Biochemist: The target is a bacterial SWIM zinc finger family protein, possibly just one domain of it: MPAFTPEQIASLAPDAASLKAANGLTNPGKWPLLHASEQALWGHCQGSGKTPYQTAVELHEPAFKCTCPSRKFPCKHGLALLLLHAQRSELFTPAEAPD

The starting binder is a nanobody, numbered sequentially like the target: QVQLVESGGGLVQPGGSLRLSCAASGFISSIKFYAWFRQAPGKEREGVSWLRVDDDGTTYVDSVKDRFTISRHNANNTVYLQMNMLKPEDTAIYYCAATNRKWFGRGERYYEYWGQGTQVTVSS

Predicted complex (target, then binder):
Amino acid sequence: MPAFTPEQIASLAPDAASLKAANGLTNPGKWPLLHASEQALWGHCQGSGKTPYQTAVELHEPAFKCTCPSRKFPCKHGLALLLLHAQRSELFTPAEAPD
Amino acid sequence: QVQLVESGGGLVQPGGSLRLSCAASGFISSIKFYAWFRQAPGKEREGVSWLRVDDDGTTYVDSVKDRFTISRHNANNTVYLQMNMLKPEDTAIYYCAATNRKWFGRGERYYEYWGQGTQVTVSS
């Protein structure tokens, strides 16, 4: 399972603002749930509303999905999952992503 | 059941512009992303721009940002790629692609529908 470098993650961002916002989401306290498998990362990110955003990354190339309303893609939450996993993989518990 | 047909390729001098068109027909109501890919001689096919249908959001690779614009015109189900400030390294066959998948993927494996391609040649 290849780890993504900071440079690779930066190149996936649609703009510098998205990358900056993603770096601001690498606080584990914002993520009530973090899971990993051989193929995917999956987590919930606490936003301003009641329901956390559900975010997933398929690691092969990668591919992204998120319930947030962002018009930018990949969104800051998907980028943050990659950053968090690269920095703190031990925080991700084994599980397959739903759906 | 989805047909994609590209047009608008041709020969252009460095610094010039071209607009590629991709006419989409068939069962297109379920498409979630449109994309443009290109394949230069001797190279693998690579994605260059993507459009999310739900909100018309766009993303580009760094090498074409500020030069290429992907857009969609709903009335005629056509996706466009406006290419400005063209360089010799932009020479390639350009392909329109589409997917029903809700996942955003940059690579060709995430796209089920493909046009036949249109040649763009940038040469003095």

Structural biologist: All the structures and outcomes here are computed predictions about the interface, and none is a measurement.

Biochemist: The first round puts Arg106→Leu into the binder's CDR3. How does it fare?

Structural biologist: It comes out behind in the prediction. Arg106 rests against target Leu12. Leucine gives that up to lie against target Pro62, with a hydrogen bond between their backbones. Binder Phe104 and Tyr110 also gain contacts, so the setback is hard to explain, though leaving Leu12 may matter. The starting design remains the incumbent.

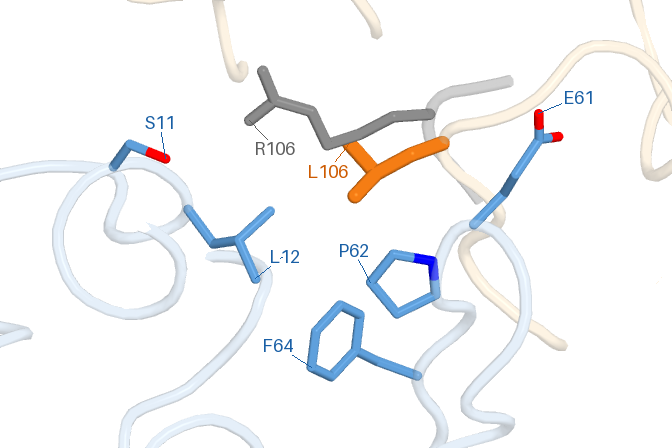
Arg106→Leu near target Leu12, Pro62 and Phe64, with the old side chain gray, the new one orange and target residues blue. These views use one predicted model apiece and draw its polar contacts as dashes; the text counts only contacts that most of the models share.

Biochemist: What about Phe33→Lys, in CDR1?

Structural biologist: Predicted binding is sharply reduced. Phe33 lies against target Phe73, and the lysine variant cannot be placed reliably on the target. A flexible, charged side chain is probably a poor replacement where two aromatic rings meet.

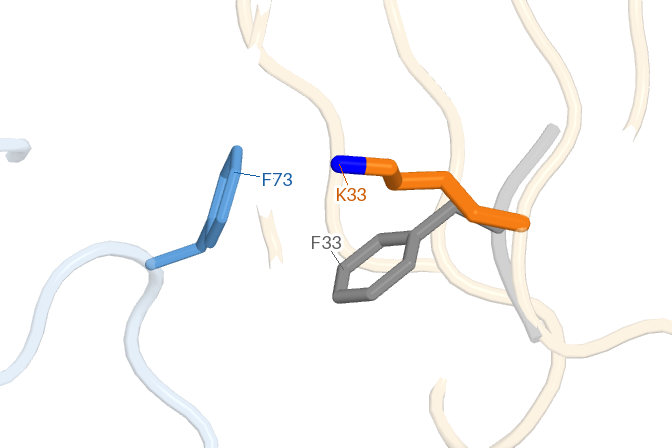
Phe33→Lys beside target Phe73.

Biochemist: And Phe104→Tyr, in CDR3?

Structural biologist: That is computed to be favorable and becomes the incumbent. Tyrosine keeps the backbone hydrogen bond with target Phe64 and the contacts with target Phe73 and Pro74, and now packs against Phe64 too. Binder Arg106 gains packing and a backbone hydrogen bond with target Pro62, while binder Tyr110 leaves target Glu61. The added hydroxyl shows no hydrogen bond to the target, so the benefit may come from a better-seated loop.

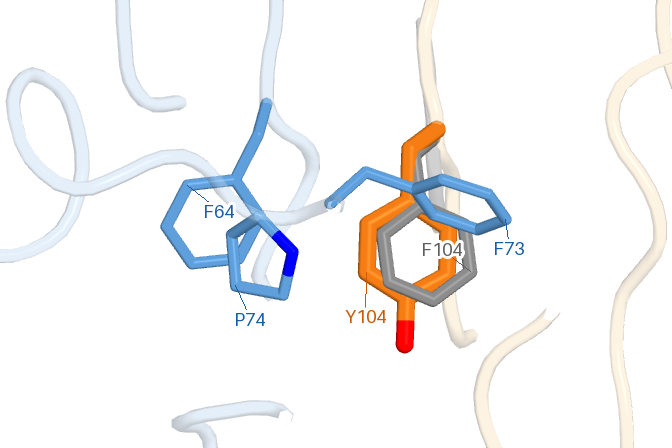
Phe104→Tyr among target Phe64, Phe73 and Pro74.

Biochemist: With Tyr104 in place, what does Arg52→Val do in CDR2?

Structural biologist: It falls far behind in the prediction. Arg52 hydrogen-bonds to the backbone of target Ser70 and Arg71 and leans on target Phe73. The valine variant yields no trustworthy arrangement. Presumably its short side chain, with no hydrogen-bond donor, cannot do the same work.

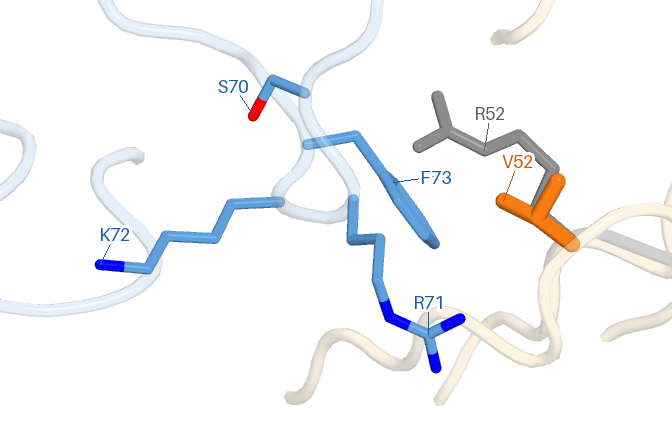
Arg52→Val, superimposed on the earlier design's pose, near target Ser70, Arg71 and Phe73.

Biochemist: How does Asp55→Arg fare in the same loop?

Structural biologist: It is computed to be strongly unfavorable. Asp55 touches target Arg71 and bonds to it through its own backbone. Arginine still touches Arg71, but bonds to the backbone of target Pro69 instead. Three other binder residues lose hydrogen bonds: Arg52 to target Arg71, Thr59 to target Phe73, and Arg106 to target Pro62. A long, positive side chain beside another arginine may unsettle the fit.

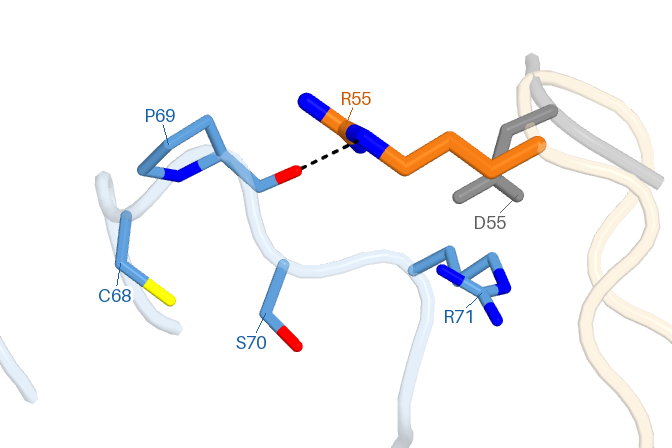
Asp55→Arg near target Pro69, Ser70 and Arg71.

Biochemist: And Asp55→Phe?

Structural biologist: Predicted binding is reduced, though less severely. The ring lies on target Pro69 and Arg71, but the hydrogen bonds from binder positions 55 and 52 to Arg71 disappear. Binder Arg106 also leaves target Pro62, while CDR3 gains contacts with target Glu61. Both substitutions suggest that bulk at 55 is awkward, so aspartate stays.

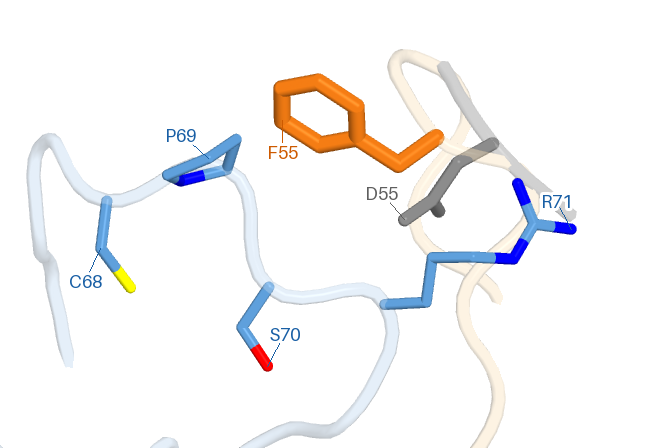
Asp55→Phe beside target Pro69 and Arg71.

Biochemist: Back in CDR3, what happens with Gly107→Ile?

Structural biologist: The variant comes out far behind in the prediction. Glycine only grazes target Glu61, whereas isoleucine packs against it. However, binder Arg106 loses its backbone bond with target Pro62, and binder Tyr110 shifts its packing from target Glu58 to Glu61. The loop may need a shape that glycine adopts more easily than a branched residue.

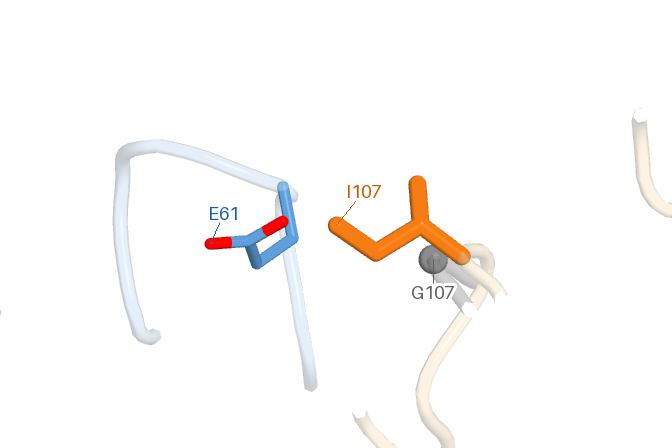
Gly107→Ile next to target Glu61.

Biochemist: What about Gly57→Ala, in CDR2?

Structural biologist: Predicted binding is improved, and Ala57 joins Tyr104 in the incumbent. Glycine scarcely reaches target Arg71 and Phe73, while alanine settles against Phe73. One extra methyl group seems to fill space beside that ring, enough to outweigh the loss of binder Arg52's hydrogen bond to Arg71.

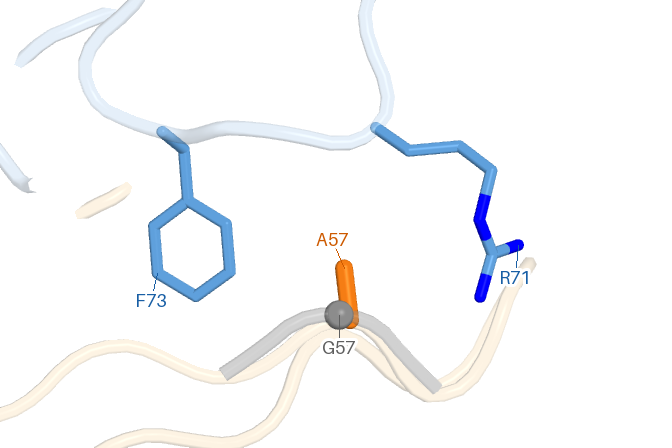
Gly57→Ala near target Arg71 and Phe73.

Biochemist: How does Arg106→Leu do on this background?

Structural biologist: It is computed to be highly unfavorable. In the incumbent, Arg106 touches target Leu12 and Pro62 and shares a backbone hydrogen bond with Pro62. With leucine, the binder's placement is too uncertain to say which contacts survive.

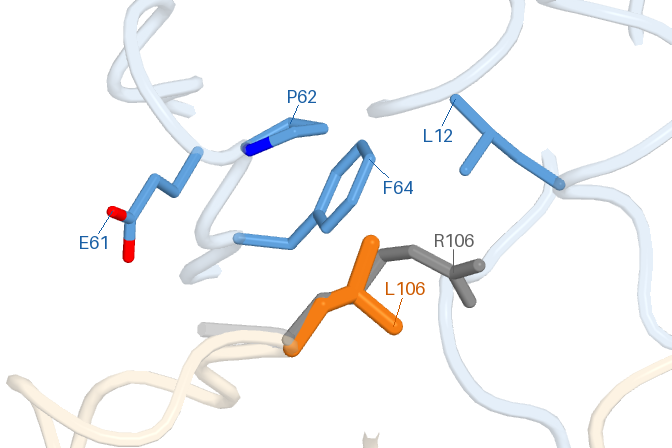
Arg106→Leu near target Leu12, Glu61, Pro62 and Phe64.

Biochemist: And the pair Tyr104→Phe + Arg106→Leu?

Structural biologist: Together they trail far behind in the prediction. Both positions keep their backbone hydrogen bonds, but 104 stops packing against target Phe64 and 106 loses target Leu12. Thinner coverage of those hydrophobic residues is a plausible cause, although this round cannot divide the cost between the substitutions.

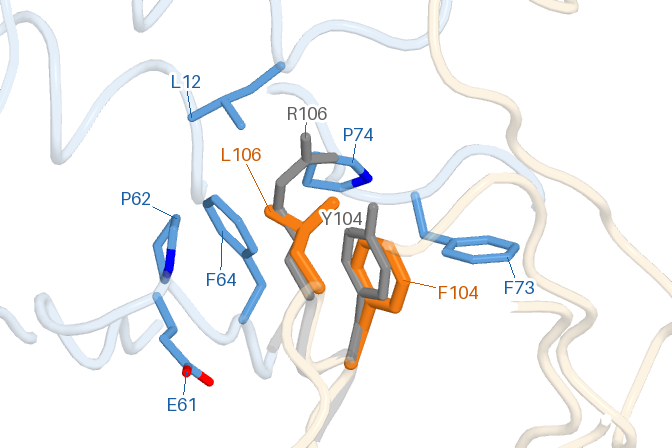
Tyr104→Phe + Arg106→Leu with target Leu12, Pro62, Phe64, Phe73 and Pro74.

Biochemist: What does Arg106→Tyr give?

Structural biologist: A large reduction in predicted binding. No dependable complex emerges to compare with arginine's hold on target Leu12 and Pro62. A rigid ring may fit less readily than a flexible chain, but that is conjecture.

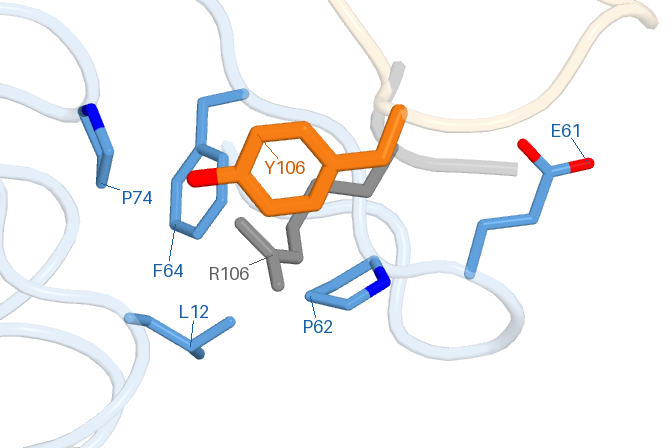
Arg106→Tyr near target Leu12, Pro62 and Phe64.

Biochemist: Returning to CDR2, how about Arg52→His?

Structural biologist: That also lands far behind in the prediction. The incumbent's Arg52 bonds to the backbone of target Ser70 and lies against target Phe73, while the histidine variant has no reliable docking. Histidine can donate hydrogen bonds, so taken with valine, this suggests that arginine's reach or charge matters.

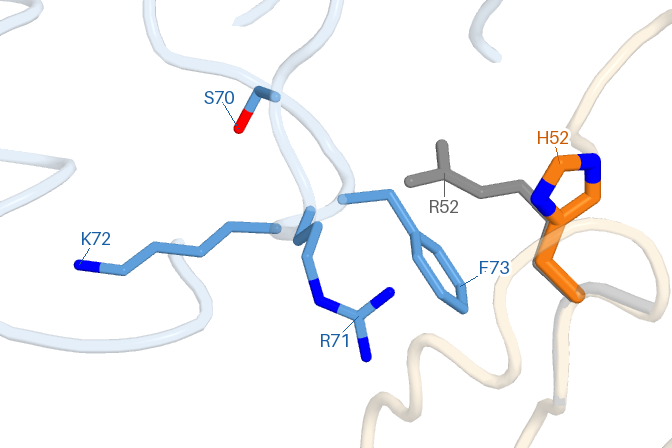
Arg52→His, overlaid on the earlier design's pose, near target Ser70, Arg71 and Phe73.

Biochemist: And Arg52→Tyr + Ala57→Lys?

Structural biologist: The combination is computed to be very unfavorable. It replaces two residues that touch target Phe73, one of which also bonds to target Ser70, and the resulting placement is uncertain. Crowding around Phe73 is possible, but neither substitution can be singled out.

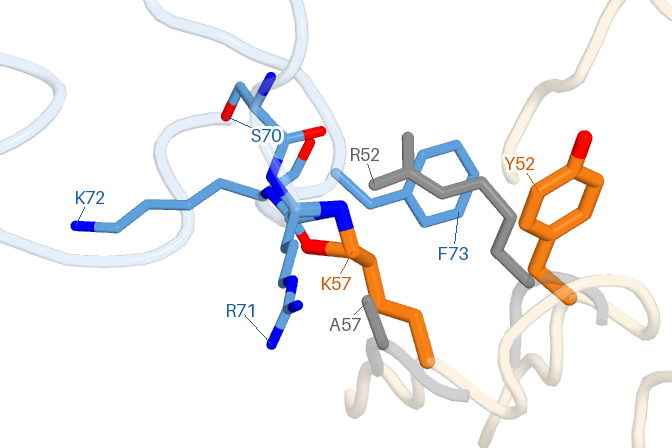
Arg52→Tyr + Ala57→Lys near target Ser70, Arg71, Lys72 and Phe73.

Biochemist: What happens with Thr59→Val, also in CDR2?

Structural biologist: Predicted binding is greatly reduced. Valine is about the same size and still touches target Phe73, but it lacks threonine's hydroxyl and loses the hydrogen bond to that residue's backbone. Binder Arg106 also comes away from target Pro62. The hydroxyl probably anchors the binder in a way that shape alone cannot.

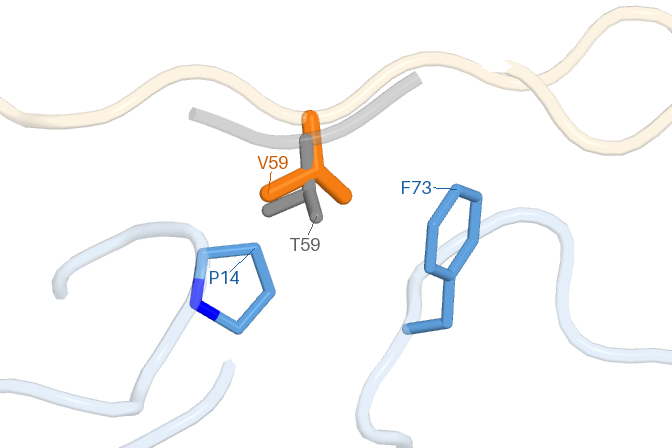
Thr59→Val with target Pro14 and Phe73.

Biochemist: How about Arg52→Met + Trp103→Asp, spanning CDR2 and CDR3?

Structural biologist: The prediction puts it far behind, with no credible pose. Trp103 normally spreads across two target strands, covering Ala56, Val57 and Glu58 on one and Ala63, Phe64 and Lys65 on the other. A small, charged aspartate is unlikely to match that. Methionine also lacks arginine's donors for target Ser70, so either change could be responsible.

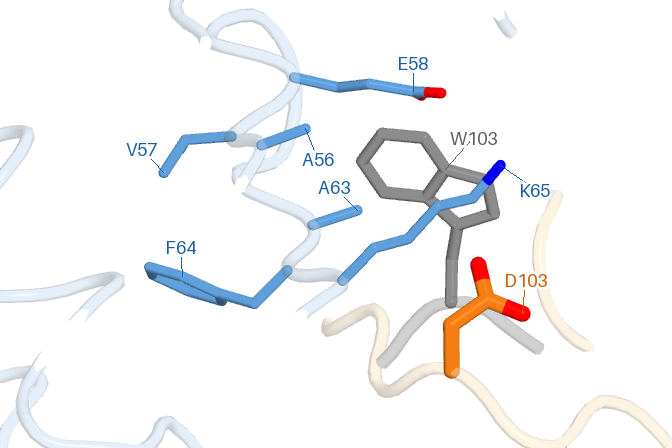
Trp103→Asp against target Ala56 to Glu58 and Ala63 to Lys65.

Biochemist: And Gly105→Ser + Arg106→Leu, in CDR3?

Structural biologist: This pair comes out ahead in the prediction and becomes the incumbent. Gly105 only brushes target Pro62 and Ala63, whereas serine packs against Ala63 and hydrogen-bonds to target Glu61. Leu106 keeps arginine's contacts with target Leu12 and Pro62, including the backbone bond, and adds target Phe64. Binder Tyr110 loses its hydrogen bond to target Glu58 but touches Glu61 again. Since leucine alone does so poorly on the same background, serine may position the loop so that leucine fits this hydrophobic patch. Serine's effect without leucine is unknown.

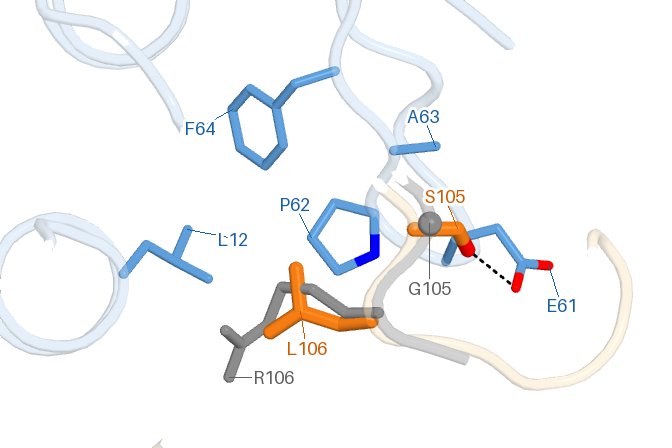
Gly105→Ser + Arg106→Leu among target Leu12, Glu61, Pro62, Ala63 and Phe64.

Biochemist: From there, what does Thr59→Val + Tyr104→Phe do?

Structural biologist: It is computed to be strongly unfavorable. Val59 reaches target Pro14 but loses the hydrogen bond to target Phe73, and Phe104 stops packing against target Phe64. Binder Leu106 pulls away from target Pro62 and Phe64, which new hydrogen bonds from binder Ser105 and Tyr110 apparently cannot offset. Earlier rounds suggest that both substitutions could contribute, and neither is kept.

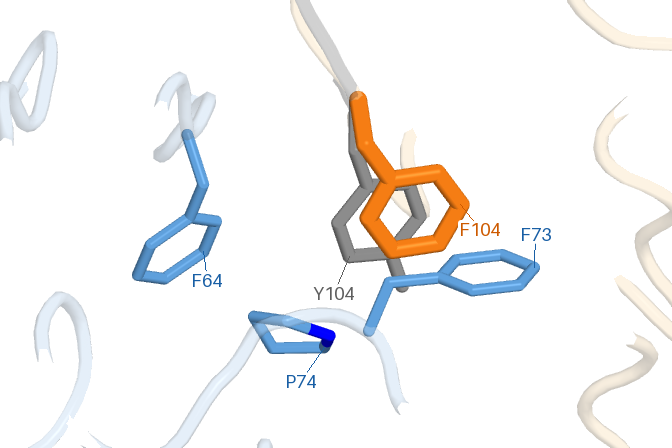
Tyr104→Phe beside target Phe64, Phe73 and Pro74.

Biochemist: Which design is best overall?

Structural biologist: The one carrying Gly57→Ala + Phe104→Tyr + Gly105→Ser + Arg106→Leu, which comes out far ahead of the start in the prediction: QVQLVESGGGLVQPGGSLRLSCAASGFISSIKFYAWFRQAPGKEREGVSWLRVDDDATTYVDSVKDRFTISRHNANNTVYLQMNMLKPEDTAIYYCAATNRKWYSLGERYYEYWGQGTQVTVSS

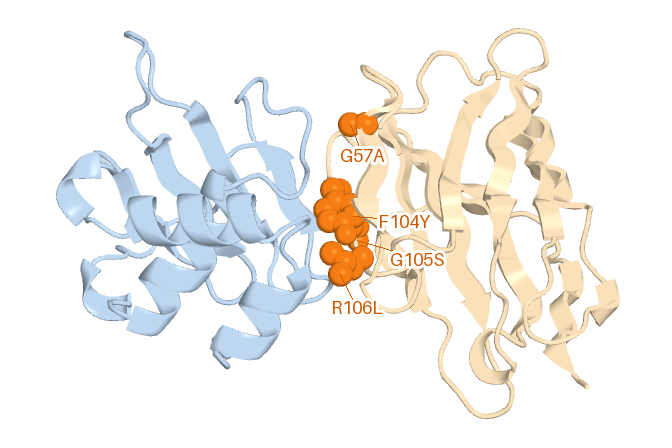
The whole final complex, with the target pale blue, the binder pale orange and side chains that differ from the start as orange spheres.

Biochemist: So what does this target want from a binder?

Structural biologist: The predictions favor holding two areas. One is the target loop around Phe73, which the binder surrounds with aromatic Phe33 and Trp50, small Ala57, long Arg52 and hydroxyl-bearing Thr59. The last two also hydrogen-bond to the target's backbone, and compact Asp55 suits the spot beside target Arg71. In the final model, the binder's framework Lys65 also bonds to the backbone of target Pro14.

The other area is the target's strands and adjoining residues, covered by CDR3. There the favored design has broad Trp103 across the strands, Tyr104 against target Phe64, Phe73 and Pro74, and small, polar Ser105 paired with hydrophobic Leu106. Positions 104 and 106 bond backbone to backbone with the target, and binder Tyr110 covers target Glu58, Glu61 and Ala63. The case for binder Trp50, Lys65, Trp103 and Tyr110 rests on modelled contacts, since none is varied alone.

The predictions argue against lysine at 33, replacing Arg52, adding bulk at 55 or 107, removing the hydroxyl at 59 or 104, and putting leucine or tyrosine at 106 while 105 is glycine. They favor small additions that keep most existing hydrogen bonds, with each substitution judged alongside its neighbors.